Target, a bacterial DUF4258 domain-containing protein (possibly one domain of it): MTGGDALDEFAFSRHAREEIQRRNIAESEVVAVLRQPEQVVPGHGGLQVYQSRIPVQGKQFLLRLVVNDAVDPAVVVTVYRTSKIDKYWRSE

Starting binder, an antibody Fv: VH: QVQLVQSGAEVRKPGASVKVSCKASGDISTSLFLSWVRQAPGQGLEWMGSIVLVFGLTAYAQKFQGRVTITADESTSTAYMELSSLRSEDTAIYYCARESFRRKRFGSWGKGTLVTVSS VL: DIQMTQSPSTLSASIGDRVTITCRASEGIGNYLAWYQQKPGKAPKLLIYKTSNLASGAPSRFSGSGSGTDFTLTISSLQPDDFATYYCQQDYNLASTFGGGTKLEIK

Co-folded model of the target and the binder:
Amino acid sequence: MTGGDALDEFAFSRHAREEIQRRNIAESEVVAVLRQPEQVVPGHGGLQVYQSRIPVQGKQFLLRLVVNDAVDPAVVVTVYRTSKIDKYWRSE
Amino acid sequence: QVQLVQSGAEVRKPGASVKVSCKASGDISTSLFLSWVRQAPGQGLEWMGSIVLVFGLTAYAQKFQGRVTITADESTSTAYMELSSLRSEDTAIYYCARESFRRKRFGSWGKGTLVTVSS
Amino acid sequence: DIQMTQSPSTLSASIGDRVTITCRASEGIGNYLAWYQQKPGKAPKLLIYKTSNLASGAPSRFSGSGSGTDFTLTISSLQPDDFATYYCQQDYNLASTFGGGTKLEIK
């Protein structure tokens, strides 16, 4: 759970920026998920994952942003997309 | 503690262009959304467009599409707004504002830049 | 772009009055609505965000409510410092449009 005005800020790690380019992920979709994630779920090591379903060439993927929100500003640690939506999607 | 410092007032003739700058100070370079909002005399606030500095990613209001260009220099944490084909109704104060990612609000505003368009 | 319709455009009121200003969105915006106060010659100041959260430094007499398309700003007991123009703003998408404003004047 995130809260407070001090935690509204995000930074992107060098690794996350490199992964966006390397994986050919649209920057506009990264921004959209960060602003308005469909879900925020727990990740490994106490990290949070901001995730949304996105269409890529007619196929649905899950865009996942791994966020460390235990620091200020919060840091997007890495970004990836996966076709294995059911593996990560929180049903309720 | 983000402070937004805008360039000084401008006077232009109809048909010209104007470019206004907004420098953000503090610890901001990778997460900063900057937006441009104008206010003509006696009128309301009008969103013009926004930029995500780290990506150079822009969005523009339909009204200004084709006349407004927003750019940024990440190394100096400075955004620019250029408005072309100026008309007298473009006379306004032009504000830059910082947008919060998760709260989706403008918490920090520049002091504004007066642009006067007159013959 | 989402159209924000704000009413009234001008409101006259006395110190101590309860004041209500409304804002209506052309489509659903969830709770992504902010209120700003602006005094002449000054940049707008954030008053309320996400419909009902009071911004740091804003007086507790200000409150916001609503959801979807219909929102209100309420001042429970008007003070001299509250005579200003108030704007709503949707922040649901990147095209963060504003209402037309409500000028609050002393009666």

The site spans a strand (E9 to F12), acidic D5 and D8 just before it, helical residues R17, I20, E27, S28, V31, L34 and R35, and nearby Q36, P37, Y50 and P73. Heavy- and light-chain residues are prefixed H: and L:, and target residues have no prefix. Numbering is sequential along each chain. Nothing is tested in the laboratory: all structures and changes in binding are computed. Each step is compared with the parent, the best design up to that point.

Step 1 makes H:R98D, and predicted affinity falls sharply. The parent's CDR-H3 arginine lies against E9 and forms a salt bridge with it. The mutant has no reliable pose, but aspartate would plausibly turn that attraction into repulsion.

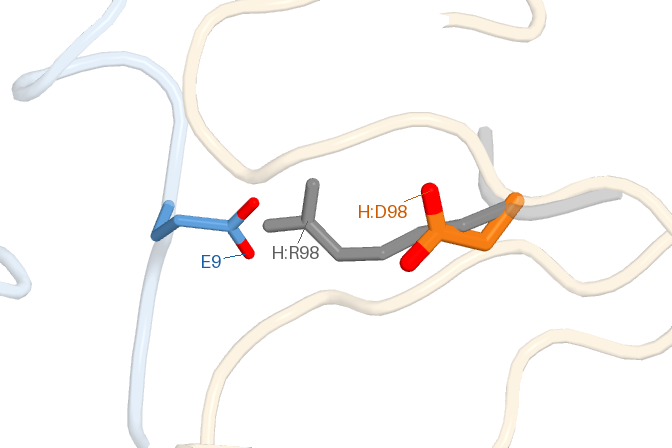
H:R98D near E9, overlaid on the parent's pose, with the old side chain in gray, the new one in orange and target residues in blue. Here and below, any dashes link polar atoms that lie close in one sampled model; the discussion ignores those that don't recur across predictions.

In step 2, L:Y32F leaves the prediction essentially unchanged. This CDR-L1 ring only grazes Q36 with or without its hydroxyl, which seems to contribute little in this parent.

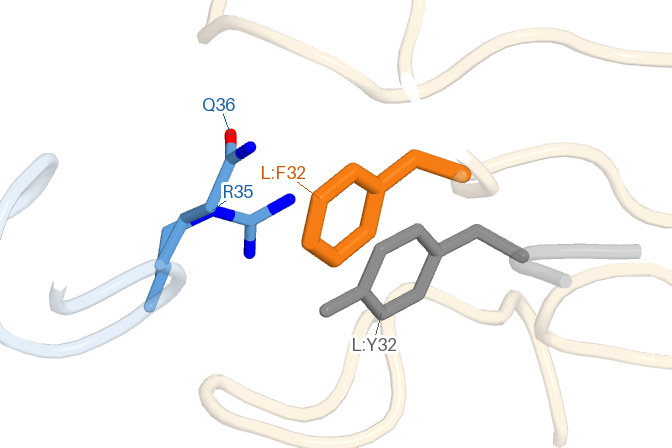
L:Y32F with R35 and Q36.

H:F55S, in step 3, comes out far behind in the prediction. The CDR-H2 phenylalanine rests on F12, I20, E27 and V31, a mostly nonpolar patch. No dependable pose emerges with serine, which is probably too small and polar to cover that surface.

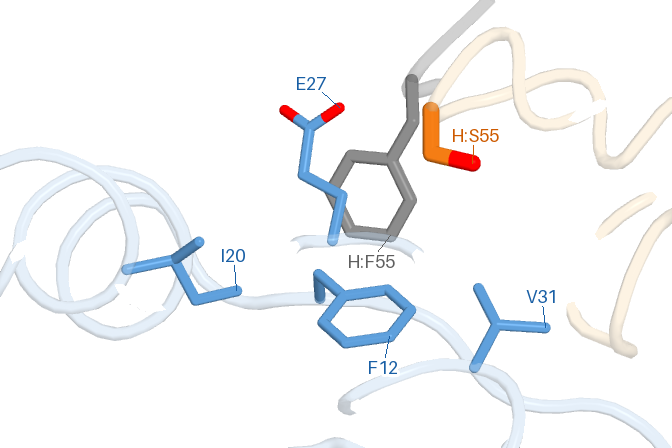
H:F55S overlaid on the parent's pose, with F12, I20, E27 and V31.

Step 4 combines H:S31R, H:F55V and H:R98I, and predicted affinity drops steeply. In the parent, H:S31 makes a backbone-to-backbone hydrogen bond with F10, H:F55 covers the nonpolar patch and H:R98 pairs with E9. The mutant cannot be placed with confidence. A smaller side chain on the patch, a lost charge and crowding beside the strand could each contribute.

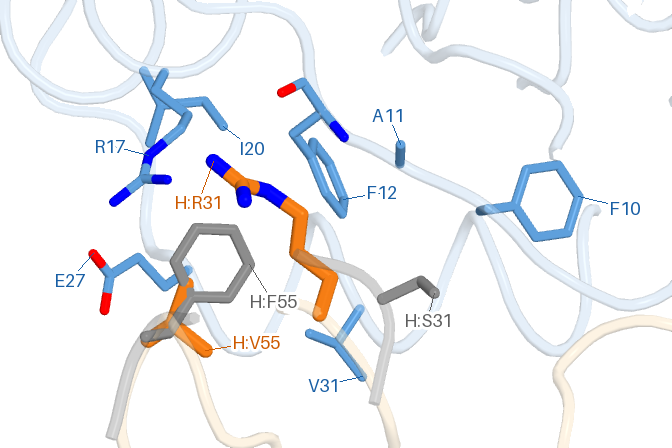
H:F55V and H:S31R overlaid on the parent's pose, with F10, A11, F12, R17, I20, E27 and V31.

With H:V54Y in step 5, predicted affinity falls by a wide margin. The CDR-H2 valine sits against R17, next to H:F55. The mutant's pose is uncertain, but a tyrosine ring may be too large for the space.

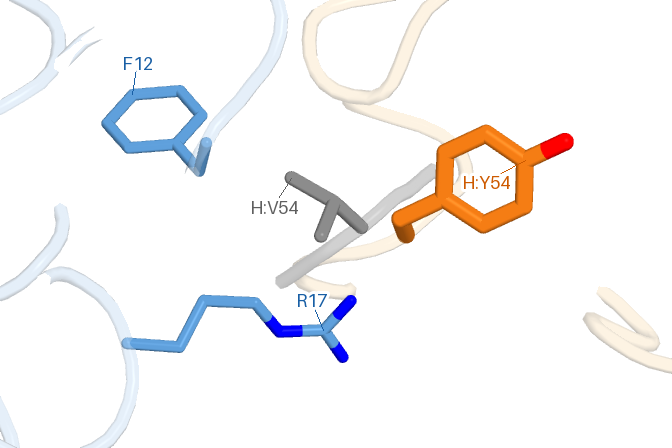
H:V54Y overlaid on the parent's pose, with F12 and R17.

Step 6, H:R102E, puts the design far behind in the prediction. This CDR-H3 arginine lies on F10 and hydrogen-bonds to Y50 and the backbone of L7. Glutamate yields no trustworthy pose. It is shorter, cannot donate those bonds and would bring negative charge toward an acidic stretch, any of which might explain the loss.

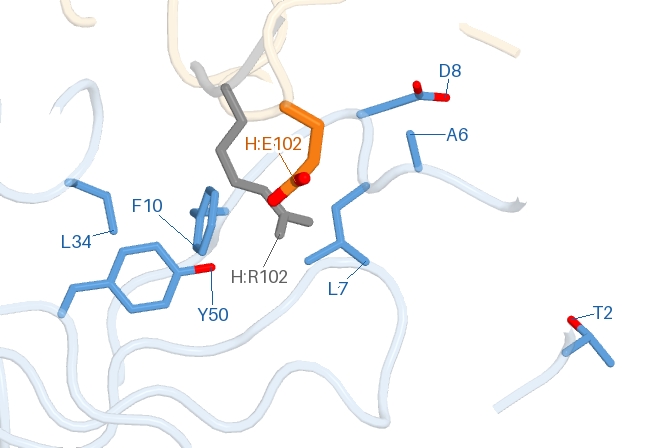
H:R102E with T2, A6, L7, D8, F10, L34 and Y50.

Predicted affinity holds steady in step 7, with L:L94K. The CDR-L3 leucine rests against R35, whereas lysine makes no lasting target contact. The leucine's packing therefore appears dispensable.

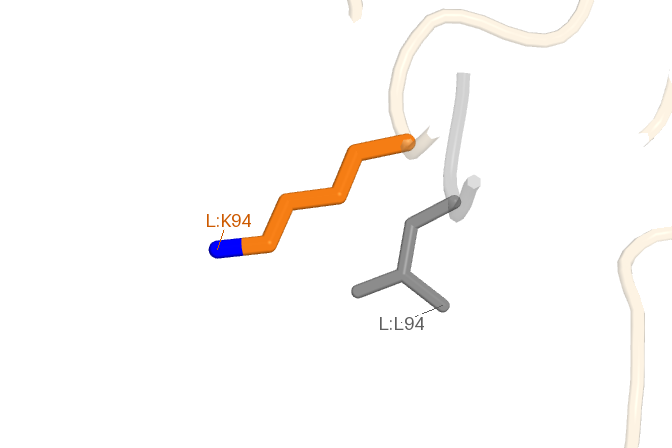
L:L94K with the parent overlaid on the new pose and no target residue near enough to draw.

In step 8, L:N93S comes out level with the parent in the prediction. Asparagine only brushes R35 and serine has no persistent contact, so there seems to be little to lose.

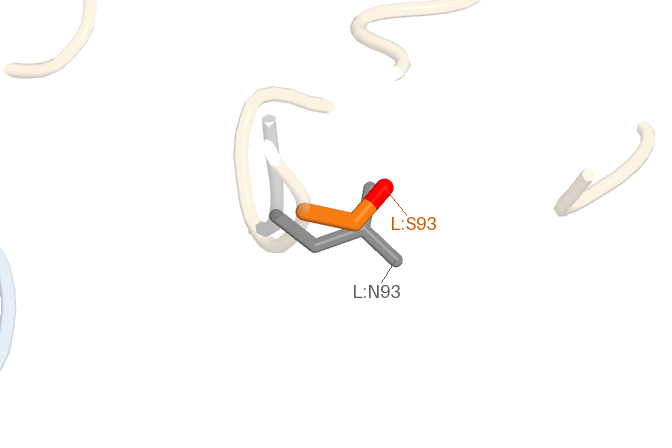
L:N93S, with no target residue near enough to draw.

Step 9 makes H:E99D, with no appreciable change in predicted affinity. The CDR-H3 glutamate forms a salt bridge with R35, which the shorter aspartate scarcely reaches, and the bridge from H:R103 to D8 also disappears. The contacts do not explain why these losses cost so little, although the negative charge is retained. The starting design remains the parent.

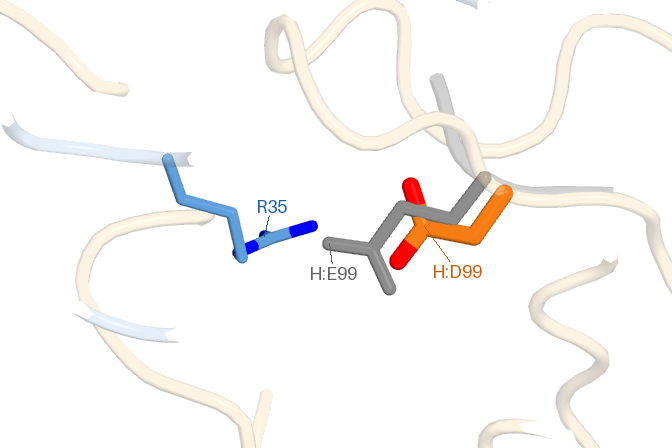
H:E99D with R35.

Step 10 combines H:I28T, H:T30I and H:K104R, and predicted affinity rises. In CDR-H1, position 28 has no steady target contact before or after. H:T30 only skims F10 and A11, while the larger, nonpolar isoleucine packs against E9 and P73. In CDR-H3, arginine stays against R35 despite their like charges, as lysine did, but hydrogen-bonds to Q36 in place of the R35 backbone.

Elsewhere, H:V54 gains packing on F12, and H:R102 and H:R103 gain backbone hydrogen bonds to D8. The salt bridges from H:R103 to D8 and H:R105 to D5 are lost. Closer packing may account for the gain, but no single mutation can be credited. All three are carried forward in the new parent.

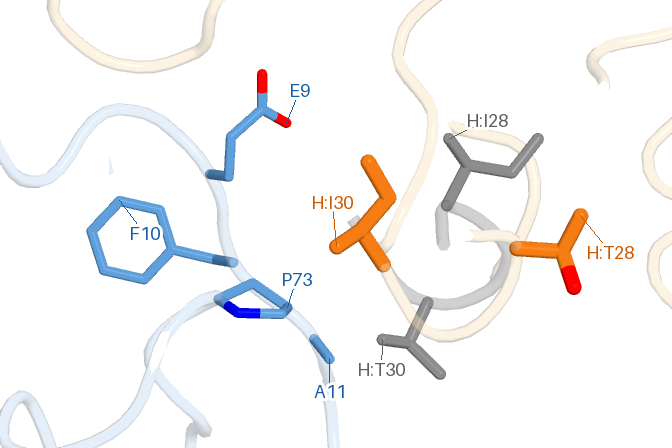
H:T30I and H:I28T with E9, F10, A11 and P73, the parent overlaid on the new pose.

L:Y49R, in step 11, comes out behind in the prediction. This framework tyrosine hydrogen-bonds to D5 in the starting design, but neither it nor arginine holds a target contact in the present background. The mutant loses the H:R103 backbone bond to D8 and the salt bridges from H:R105 to D8 and L:D91 to R35. The effect looks indirect, perhaps because another positive charge unsettles the arginine-rich CDR-H3.

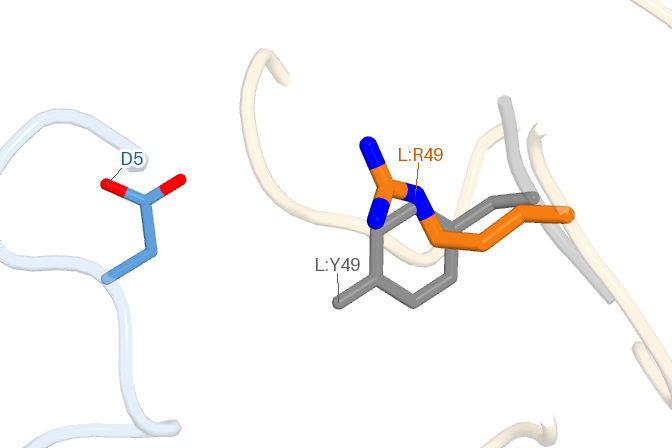
L:Y49R with D5.

Predicted affinity falls in step 12, with H:S100R. Serine's hydrogen bond to D8 becomes a salt bridge, and H:R98 gains packing on E9. However, H:S31 loses its packing on F12, H:V52 loses V31, and H:R102 loses its backbone bond to D8. The bulky arginine seems to make its ion pair at the expense of the surrounding fit.

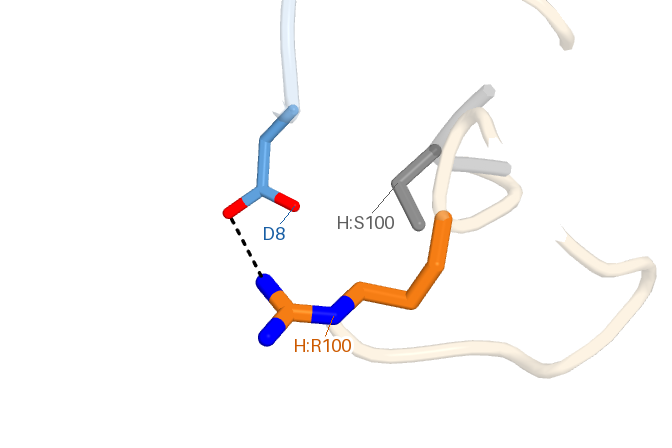
H:S100R with D8.

Step 13 makes L:D91W, and the design drops behind in the prediction. The CDR-L3 aspartate forms a salt bridge with R35, while tryptophan hardly meets it. Backbone bonds from H:F101 to R35 and H:R102 to D8 also go, as does the H:R105 bridge to D8. A regained bridge from H:R103 to D8 and new H:R104 packing on Q36 apparently do not compensate. R35 seems better served here by a small acid than by a large ring.

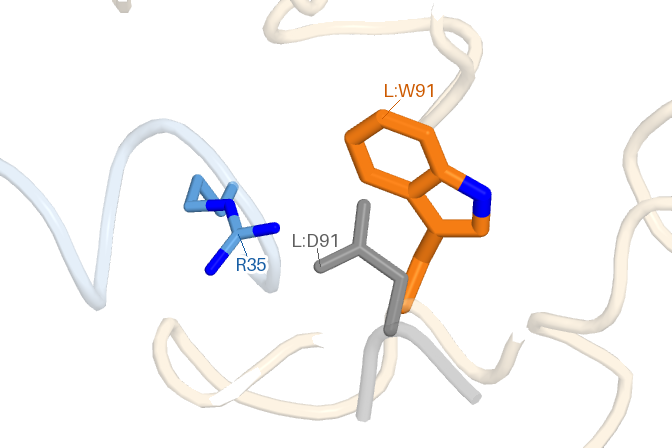
L:D91W with R35.

In step 14, H:F55K brings a large fall in predicted affinity and no reliable pose. Lysine could in principle pair with E27, but its flexible, charged side chain is a poor substitute for a ring against F12, I20 and V31. Together with the serine result, this suggests that the patch needs broad nonpolar cover.

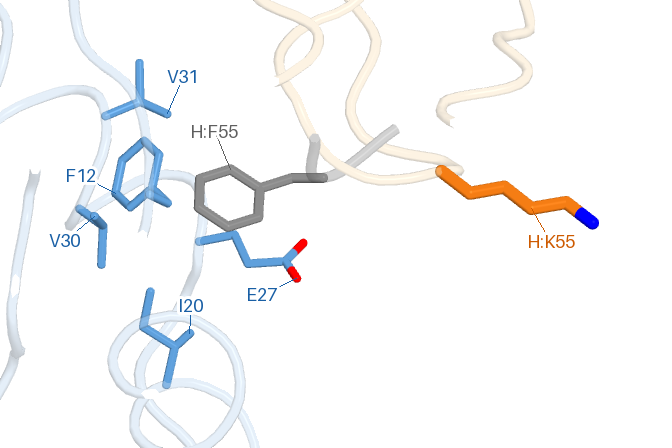
H:F55K overlaid on the parent's pose, with F12, I20, E27, V30 and V31.

Step 15, H:R103N, comes out ahead in the prediction. The parent's arginine lies against D5 and D8 and makes a backbone hydrogen bond to D8, but forms no salt bridge. Asparagine gives up D5, keeps the packing and backbone bond at D8, and adds a side-chain hydrogen bond to it. H:S100 also settles against D8. A short, neutral donor appears to fit better and may ease repulsion among the loop's arginines. This design becomes the parent.

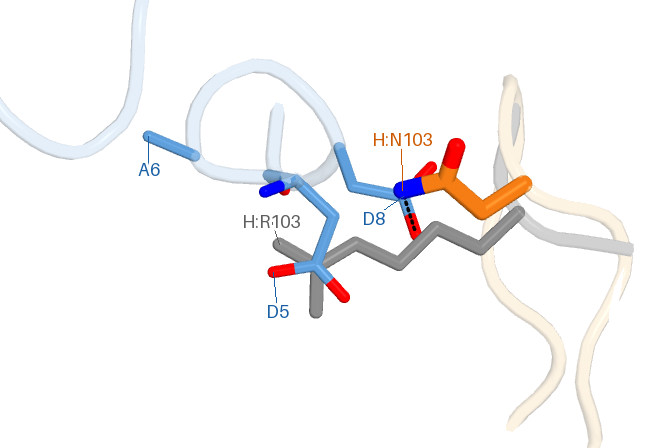
H:R103N with D5, A6 and D8.

H:R98P, H:R102A and H:R104Y together make up step 16, and predicted affinity falls heavily. The mutations remove the arginines that pair with E9 (H:R98), pack across F10, R35, P37 and Y50 (H:R102), and lie along R35 (H:R104). Proline may also distort the base of the loop. The pose is unresolved and the effects cannot be separated, though the result agrees with steps 1 and 6.

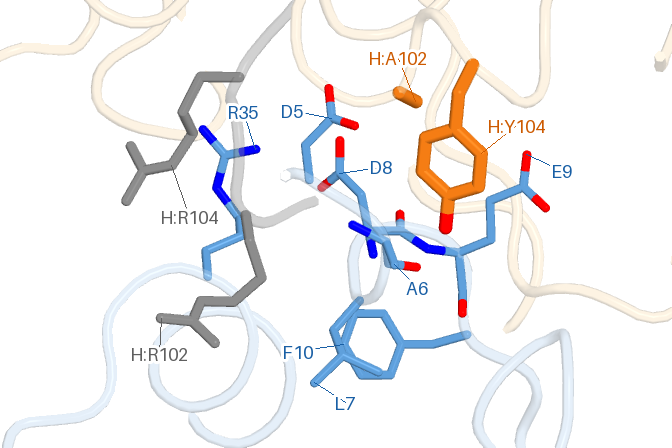
H:R102A and H:R104Y overlaid on the parent's pose, with D5 through F10 and R35.

Step 17 makes H:R105Y, and predicted affinity stays about the same. In this parent the CDR-H3 arginine forms salt bridges with D5 and D8, whereas tyrosine holds no steady contact. H:I30 loses its packing on E9 and H:S100 on D8. H:R102 gives up its hydrogen bond to Y50 but gains packing on A6 and L34 and a bond to the L34 backbone, which may offset the losses. The parent is kept.

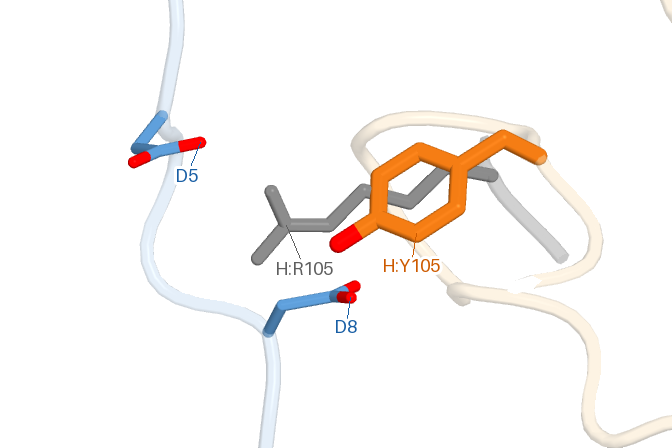
H:R105Y with D5 and D8.

With L:L94D in step 18, predicted affinity rises. Leucine's packing on R35 is lost, aspartate makes no lasting target contact, and H:R102 loses its hydrogen bond to Y50, so direct contacts do not explain the gain. Longer-range attraction to R35 is possible, but lysine here carried no clear penalty in an earlier parent, which makes a charge explanation tentative. The mutation is kept.

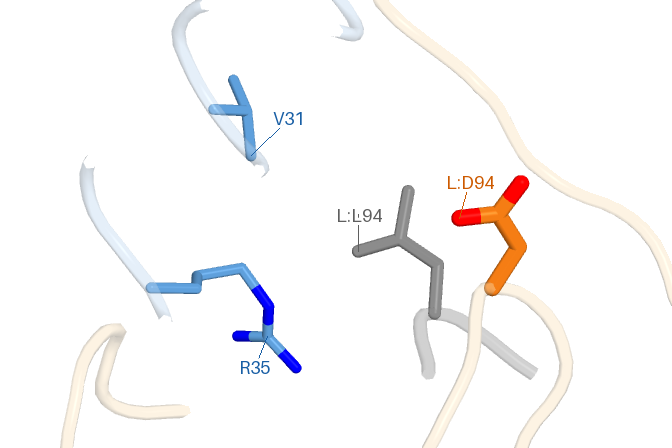
L:L94D with V31 and R35.

The best design overall carries H:I28T, H:T30I, H:K104R, H:R103N and L:L94D. It comes out far ahead of the start in the prediction, and its interface is modelled with confidence.

Final binder: VH: QVQLVQSGAEVRKPGASVKVSCKASGDTSISLFLSWVRQAPGQGLEWMGSIVLVFGLTAYAQKFQGRVTITADESTSTAYMELSSLRSEDTAIYYCARESFRNRRFGSWGKGTLVTVSS VL: DIQMTQSPSTLSASIGDRVTITCRASEGIGNYLAWYQQKPGKAPKLLIYKTSNLASGAPSRFSGSGSGTDFTLTISSLQPDDFATYYCQQDYNDASTFGGGTKLEIK

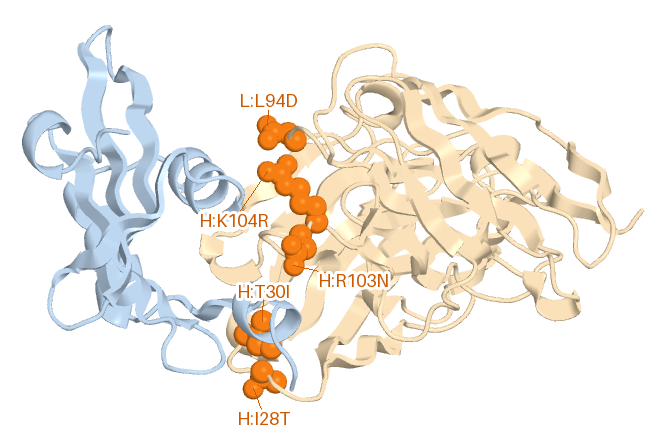
The final complex, with the target in pale blue, the binder in pale orange and side chains that differ from the start as orange spheres.

Against this target, the predictions favor a large nonpolar ring at H:55 over F12, I20 and V31, flanked by compact H:V54 and by H:V52 and H:L57 on V31. Along the strand, they favor H:R98 paired with E9 and H:R102 lying across F10 toward L34 and Y50. The best model also keeps the H:S31 backbone bond to F10 and H:F101 packed on F10, L34 and R35, and gains H:I30 against E9 and P73, though none of these is tested alone.

At D8, small neutral hydrogen-bonding residues, H:S100 and H:N103, do better in the prediction than arginine. R35 is best met by acids, above all L:D91, while H:99 accepts either acid and aspartate is favored at L:94 for uncertain reasons. L:32, L:93 and H:105 tolerate the substitutions tried. The predictions disfavor small polar or charged residues at H:55, acids at H:98 or H:102, bulky rings at H:54 or L:91, and extra arginines at H:100 or L:49, even where one makes a new salt bridge.